# Designing an antibody Fv against a bacterial YdhG-like protein

The target is a bacterial YdhG-like domain-containing protein, or one domain of it: MERAVREYLADLPSPQKEICRKVRKIILDALPGTAEEFKLGVPWYDGRFYIVGLKDHVNVGFCIDGLTRKELAEFEGKGRLMRHIKIHALREIDHDKLVKLVQ

The starting antibody Fv is: VH: QVQLQQSGAELVRPGTSVKISCKASGYTFTGYYIGWVKQRPGHGLEWIGDISFNNGKTNYNEKFKGKATLTADTSSSTAYMQLSSLTSEDSAVYFCATVQNGFGYWGQGTTLTVSS VL: DIQMTQSSSSFSVSLGDRTTITCKASEDIDDDYAWFQQKPGNAPRLLISGNIGRQTGVPSRFSGSGSGKDYTLSITSLQTEDVATYYCQQYLNTPITFGGGTKLEIK

Modelled complex:
Amino acid sequence: MERAVREYLADLPSPQKEICRKVRKIILDALPGTAEEFKLGVPWYDGRFYIVGLKDHVNVGFCIDGLTRKELAEFEGKGRLMRHIKIHALREIDHDKLVKLVQ
Amino acid sequence: QVQLQQSGAELVRPGTSVKISCKASGYTFTGYYIGWVKQRPGHGLEWIGDISFNNGKTNYNEKFKGKATLTADTSSSTAYMQLSSLTSEDSAVYFCATVQNGFGYWGQGTTLTVSS
Amino acid sequence: DIQMTQSSSSFSVSLGDRTTITCKASEDIDDDYAWFQQKPGNAPRLLISGNIGRQTGVPSRFSGSGSGKDYTLSITSLQTEDVATYYCQQYLNTPITFGGGTKLEIK
């Protein structure tokens, strides 16, 4: 794990800290061998996914390049290259959905 | 650390073509686009287009279709922009940048001067 | 096409003061905005993205806010190194467009 990622996660306020750590674990477990990098001020995974703690929620960002219209329906936002899902509390984390979206 | 290194300044004659390179390092490129921007005094920043390192898909500003051609070589982590049929209107600084949620890391710029 | 308008082309502001730079989109851009700083002879530098926040190495005195069509870049406790031109960008739809820039100067 890159030191910058560890420091970023440790500095987050609750509940964003706990949410980001759980989402990170889900991503790493679902994608063994994925590259974890600290870029653009947040953790990135395989250059295609990111996690960020914001004021009142966590965004999990997704590169949507190559996705079908059916797959795009699972995301929030209207961006052409990146979209996201918002998580406001630990109980909102949908493990199976996240696994499907990263795969 | 992420670095986008662009090819050096170009001085060329009207009616010719030029190819500007943008080599990226220190960053995982799967799922990334490289965008290109033109900057002239009095015209601000203009998006030219972008290209995916994942599958080579391109998106062009309509204004630059037929002027700019974007290519990428994933094996060398290098994106290219070719500008054709050059005129004095093409004299500018050209930047490459990573694109995810808007533009991220930027190259240092390449100055193109089209002079007769 | 989505137009990004920065109403002021330049500001003069005192050291240590707070300033804001505004950007208006011609239509709702759903927080798909970014702010860039550019000093003469250099490439633009990303300061803030609406969906990611403030970038690594950007001082906490910079913050972005807004929604819908109206967005601001706030700089508190202005420093001499903040003298630059600031651009907004929308990245919701192609063509990607930038504001015309706002040059920040020290009184």

The site spans target strands bearing E37, K39, W44, Y50 and M82, and loops bearing L40, G47, D65, K78, R80 and L81. Antibody residues are labelled VH or VL and numbered sequentially along each chain.

All structures and outcomes here are computed, so every statement about binding is a prediction, not a measurement. Each candidate is compared with the baseline, the best design so far. The starting Fv, which cannot be placed reliably on the target, is the first baseline.

## VL 52: I to L

Changing I to L at VL position 52, in CDR-L2, ranks better. The Fv now adopts a defined pose, with VL L52 against target L40 and Y50. Leucine is as hydrophobic as isoleucine but branches farther from the backbone, which may suit this nonpolar patch. The candidate becomes the baseline.

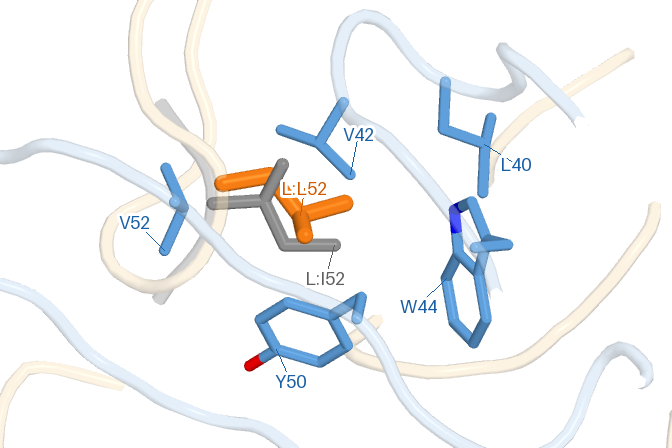
VL I to L at position 52 beside target L40, V42, W44 and Y50, with the old side chain gray, the new one orange and target residues blue. Each close-up shows one of several predicted models, with close polar atoms joined by dashes; the discussion ignores those that don't recur across predictions.

## VH 101: N to V, and VL 92: L to Q

N to V at VH position 101, together with L to Q at VL position 92, is predicted to boost binding. In CDR-H3, the asparagine lies against target Y50 and M82, whereas valine meets W44, a natural partner for a nonpolar group. In CDR-L3, glutamine keeps the contact with target K78 and gains a backbone-to-backbone hydrogen bond with R80. VH Q100 also gains a bond to the target G47 backbone. Either mutation could be responsible, and both are carried forward.

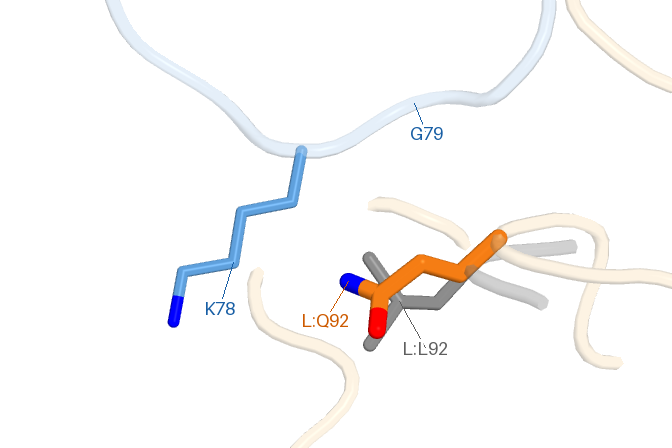
VL L to Q at position 92, with target K78 and G79.

## VH 105: Y to R

With Y to R at VH position 105, predicted affinity is much lower. This CDR-H3 tyrosine rests against target L40 and hydrogen-bonds to its backbone, while arginine makes no lasting contact. The ring is probably needed for packing, and a positive charge may be unwelcome near target K39. The tyrosine stays.

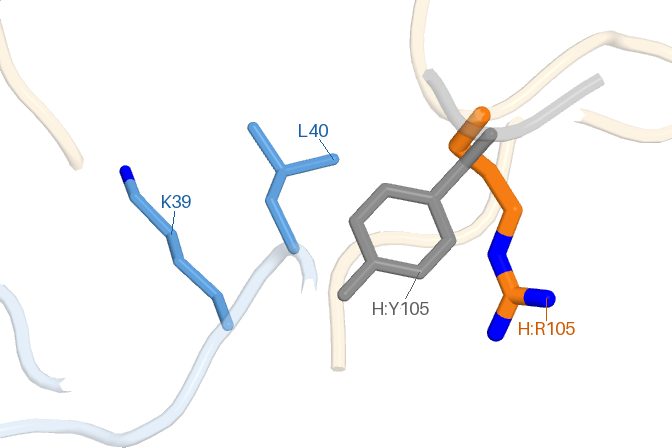
VH Y to R at position 105, with target K39 and L40.

## VH 104: G to R

G to R at VH position 104 is predicted to be severely damaging. The glycine only grazes target L40, yet with arginine the model no longer settles on a pose. There may be no room for a side chain, or CDR-H3 may need glycine's backbone flexibility. Glycine is retained.

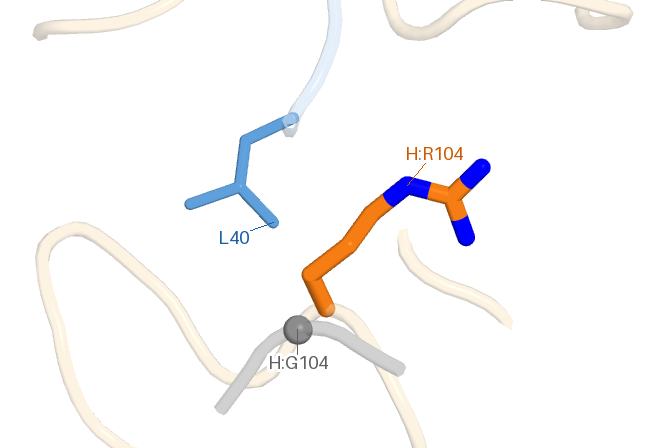
VH G to R at position 104, with target L40.

## VH 32: Y to D

Replacing Y with D at VH position 32, in CDR-H1, is predicted to be beneficial. The tyrosine has no stable partner, and the aspartate lightly touches target K39, whose charge it complements. Elsewhere, VH Y33 bonds to target D65, VH V101 reaches M82 and VH Y105 reaches K39. The gain may reflect both charge and better seating of the loops. This becomes the baseline.

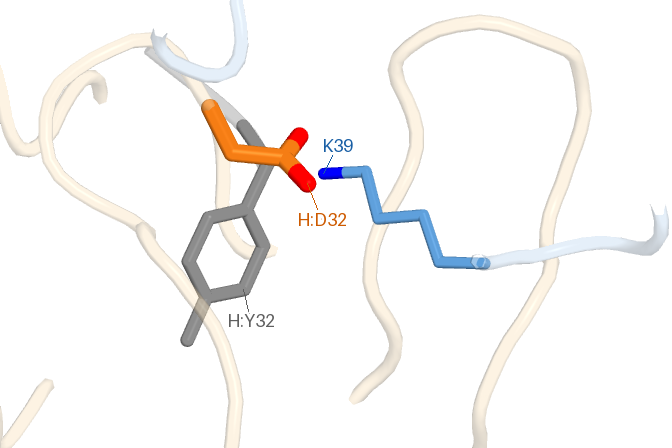
VH Y to D at position 32, with target K39.

## VL 52: L to W, and VL 55: Q to M

The candidate with L to W at VL position 52 and Q to M at VL position 55 ranks far worse. Tryptophan extends the contacts to target V42 and W44 and bonds to the L40 backbone. Methionine still touches L40 but loses glutamine's hydrogen bond to that backbone. Crowding or the lost glutamine bond could be to blame; broader contact does not guarantee a better fit. Neither mutation is kept.

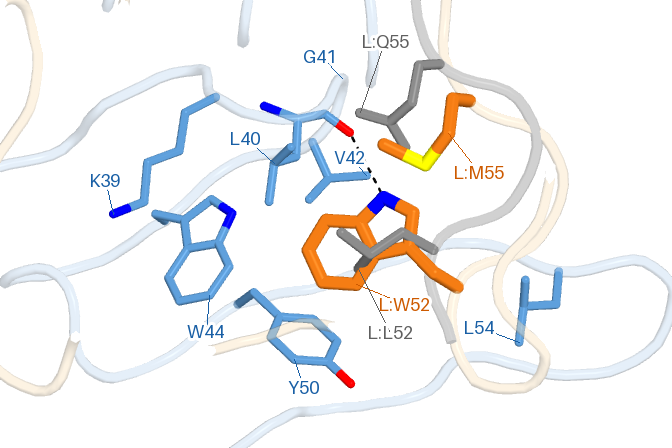
VL L to W at position 52 and Q to M at position 55, with target L40, V42, W44 and Y50.

## VH 32: D to Y, and VH 33: Y to W

Restoring the tyrosine, D to Y at VH position 32, alongside Y to W at VH position 33, is predicted to diminish binding. Position 32 loses touch with target K39. Tryptophan keeps the contact with target L81 but not the hydrogen bond to D65. Undoing a favorable mutation may be explanation enough, so the tryptophan cannot be judged separately. The baseline stands.

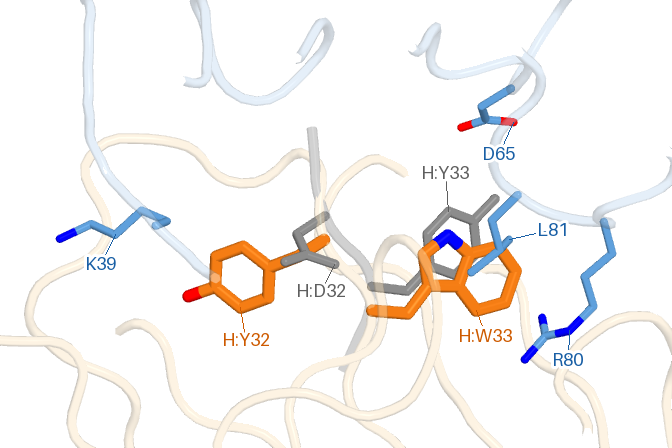
VH D to Y at position 32 and Y to W at position 33, with target K39, D65 and L81.

## VH 27: Y to K, and VH 54: N to L

Y to K at VH position 27, paired with N to L at VH position 54, ranks worse. The tyrosine lies along target K39, whereas lysine contacts E37 without forming a salt bridge. Leucine brushes target R48 and D65, poor partners for a hydrocarbon, where asparagine has no regular contact. A new salt bridge from VH D32 to target K39 does not rescue the pair, which is dropped.

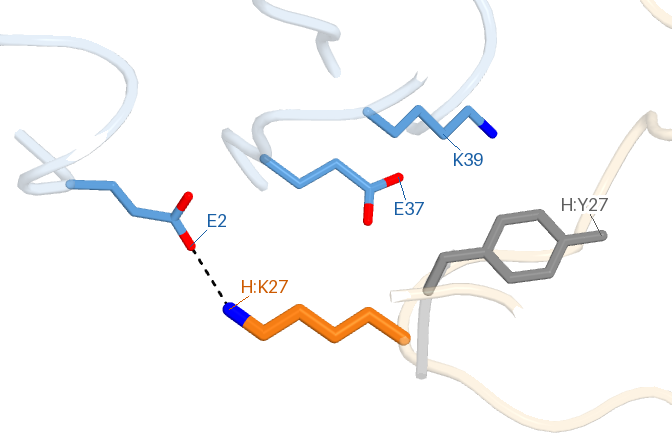
VH Y to K at position 27, with target E37 and K39.

## VL 92: Q to F

Q to F at VL position 92 is predicted to be strongly deleterious. Both the contact with target K78 and the backbone bond with R80 survive, so the local contacts do not explain the drop. A bulky ring may sit poorly against this charged loop. Glutamine remains.

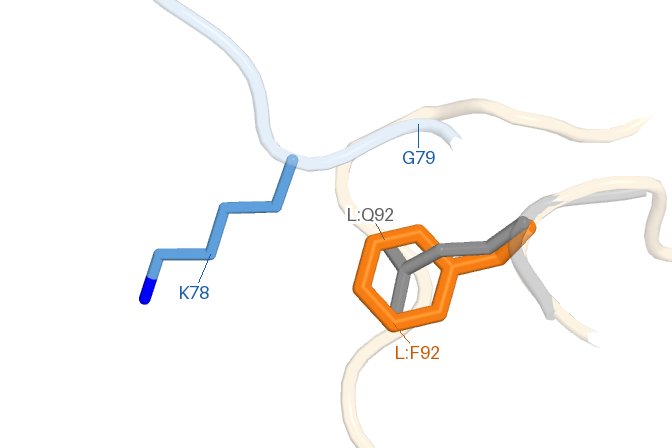
VL Q to F at position 92, with target K78 and G79.

## VL 92: Q to L

Predicted affinity is lower with Q to L at VL position 92, a return to the starting residue. Leucine touches target K78, but the backbone bond with R80 disappears. This single mutation shows that glutamine contributes in its own right, perhaps because its flexible, polar side chain suits the loop. The baseline keeps it.

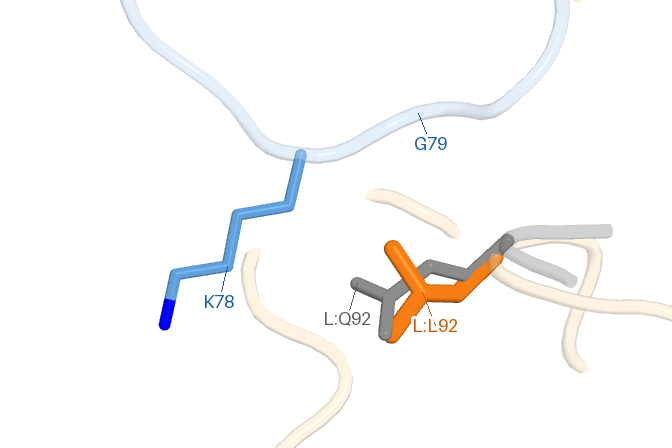
VL Q to L at position 92, with target K78 and G79.

## VH 31: G to V, and VH 105: Y to E

Combining G to V at VH position 31 with Y to E at VH position 105 ranks far worse. Valine loses glycine's faint contacts with target G47 and C63. Glutamate loses the tyrosine's hold on K39 and L40, and VH T28 releases target E37. Valine's share is unknown, but neither charge tried at 105 replaces the ring's contacts. Both mutations are discarded.

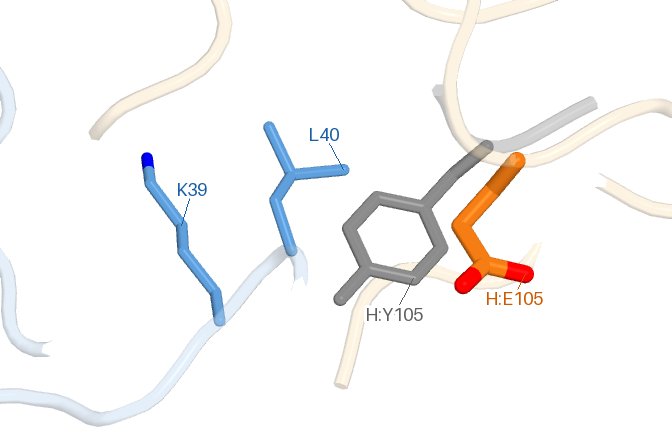
VH Y to E at position 105, with target K39 and L40.

## VH 28: T to N, and VL 96: I to T

T to N at VH position 28 with I to T at VL position 96 is predicted to be neutral. Asparagine trades threonine's hydrogen bonds with target E37 for a backbone-mediated bond to K39 and contact with G47. At VL 96, the smaller threonine loses isoleucine's contact with target R80. These positions may be permissive, or the effects may cancel. The baseline is unchanged.

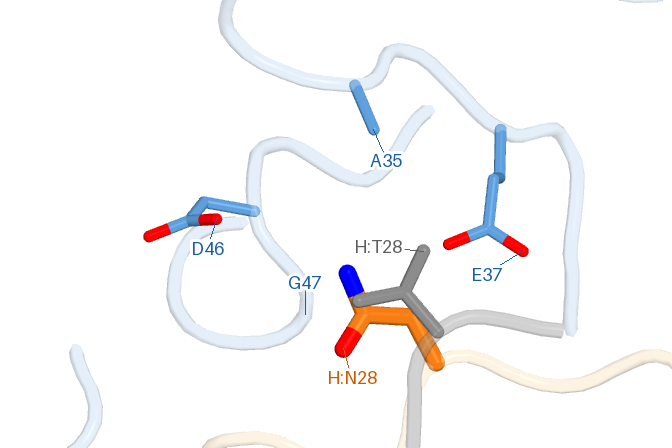
VH T to N at position 28, with target E37 and G47.

## VH 57: K to H

K to H at VH position 57, in CDR-H2, is predicted to be tolerated, ranking about level with the baseline. Histidine gives up lysine's marginal contact with target D65. The bond from VH Y33 to D65 also vanishes, as in several poorer candidates, so its loss alone is unlikely to explain them. Lysine stays.

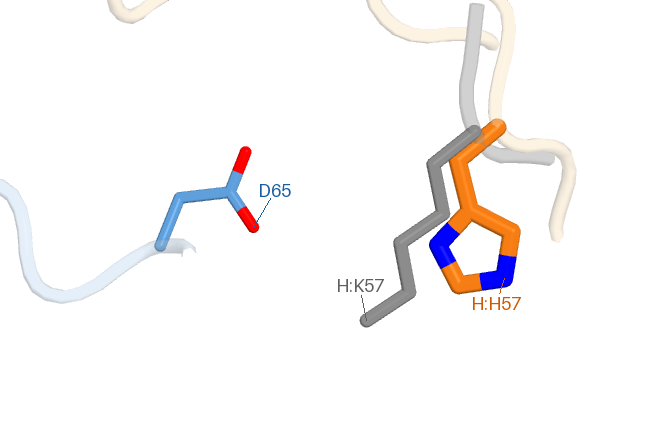
VH K to H at position 57, with target D65.

## VH 105: Y to R, with VH D32 present

On the current baseline, Y to R at VH position 105 again ranks far worse. The contacts with target K39 and L40 disappear, as do the bonds from VH T28 to target E37. VH D32 and Q100 gain polar links to K39, but these apparently cannot replace the ring. The mutation is rejected.

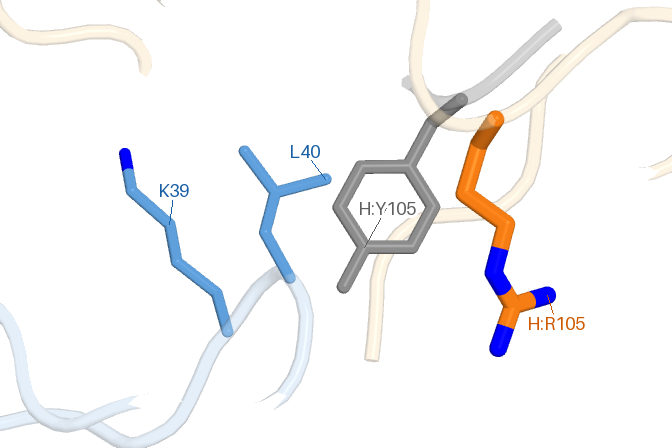
VH Y to R at position 105, with target K39 and L40.

## VH 55: N to R, and VH 99: V to A

N to R at VH position 55, with V to A at VH position 99, is predicted to be advantageous. In CDR-H2, asparagine's hydrogen bond to target D65 gives way to a salt bridge and close packing by arginine. Alanine, like valine, only skims target R80 and L81. The charge pair is the likelier cause, though neither mutation is tested alone. Both enter the baseline.

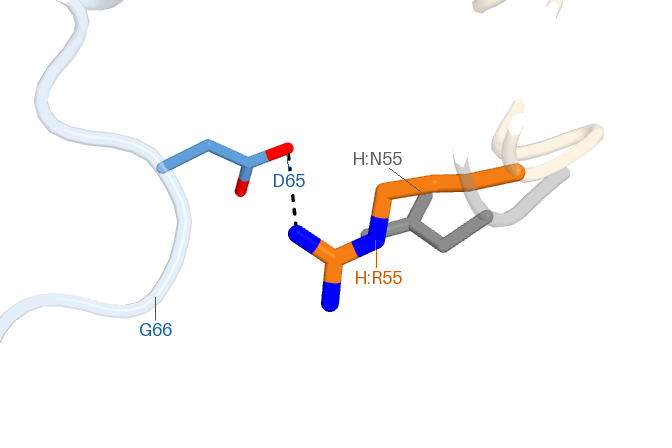
VH N to R at position 55, with target D65 and G66.

## VL 55: Q to F, and VL 92: Q to Y

Predicted affinity falls sharply with Q to F at VL position 55 and Q to Y at VL position 92. The rings still touch target L40 and K78, respectively, but the hydrogen bonds to the L40 and R80 backbones are gone. Either mutation may carry the cost, and both glutamines are retained.

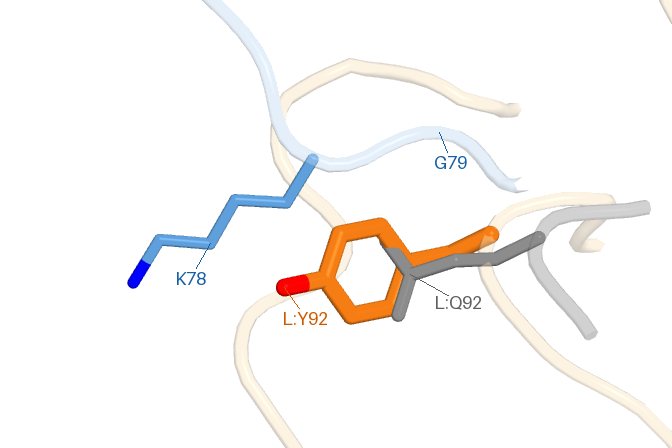
VL Q to Y at position 92, with target K78 and G79.

## VH 55: R to N, and VL 92: Q to L

Reverting R to N at VH position 55 and Q to L at VL position 92 ranks worse. The salt bridge with target D65 dwindles to a passing contact, and the backbone bond with R80 is lost. Because leucine is already unfavorable alone, this does not isolate arginine's contribution. The baseline holds.

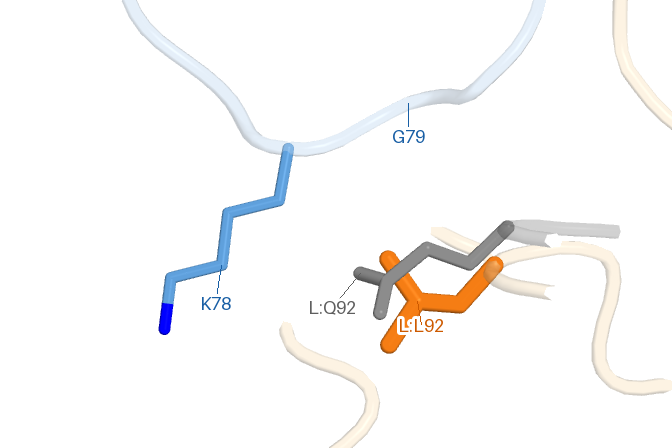
VL Q to L at position 92, with target K78 and G79.

## The best design and what the target favors

The best design carries VH D32, R55, A99 and V101 with VL L52 and Q92. It ranks far better than the start and has a confidently modelled interface.

Its sequence is: VH: QVQLQQSGAELVRPGTSVKISCKASGYTFTGDYIGWVKQRPGHGLEWIGDISFNRGKTNYNEKFKGKATLTADTSSSTAYMQLSSLTSEDSAVYFCATAQVGFGYWGQGTTLTVSS VL: DIQMTQSSSSFSVSLGDRTTITCKASEDIDDDYAWFQQKPGNAPRLLISGNLGRQTGVPSRFSGSGSGKDYTLSITSLQTEDVATYYCQQYQNTPITFGGGTKLEIK

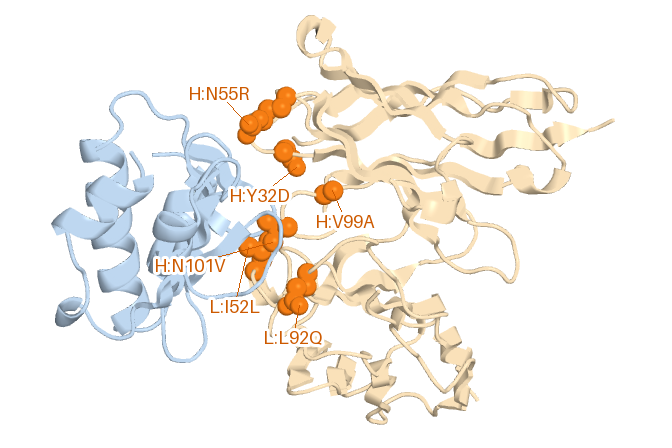
The whole final complex, with the target pale blue, the binder pale orange and the side chains that differ from the start as orange spheres.

Around target L40, the predictions favor packing combined with hydrogen bonds to the backbone: tyrosine at VH 105 and glutamine at VL 55, with leucine at VL 52 also reaching target Y50. Target W44 and M82 are covered by VH Q100 and the small, nonpolar VH V101.

At the charged parts of the site, the predictions favor complementary residues: aspartate at VH 32 near target K39, and probably arginine at VH 55 against D65. The unaltered VH D50 pairs with target R80. Beside target K78, glutamine at VL 92 is preferred to every alternative tried.

The predictions disfavor replacing VH Y105 with a charged residue, putting arginine in place of VH G104, and placing hydrophobic or aromatic residues at VL 92. Larger or less polar residues at VL 52 and 55 are also suspect, although they appear only in paired mutations.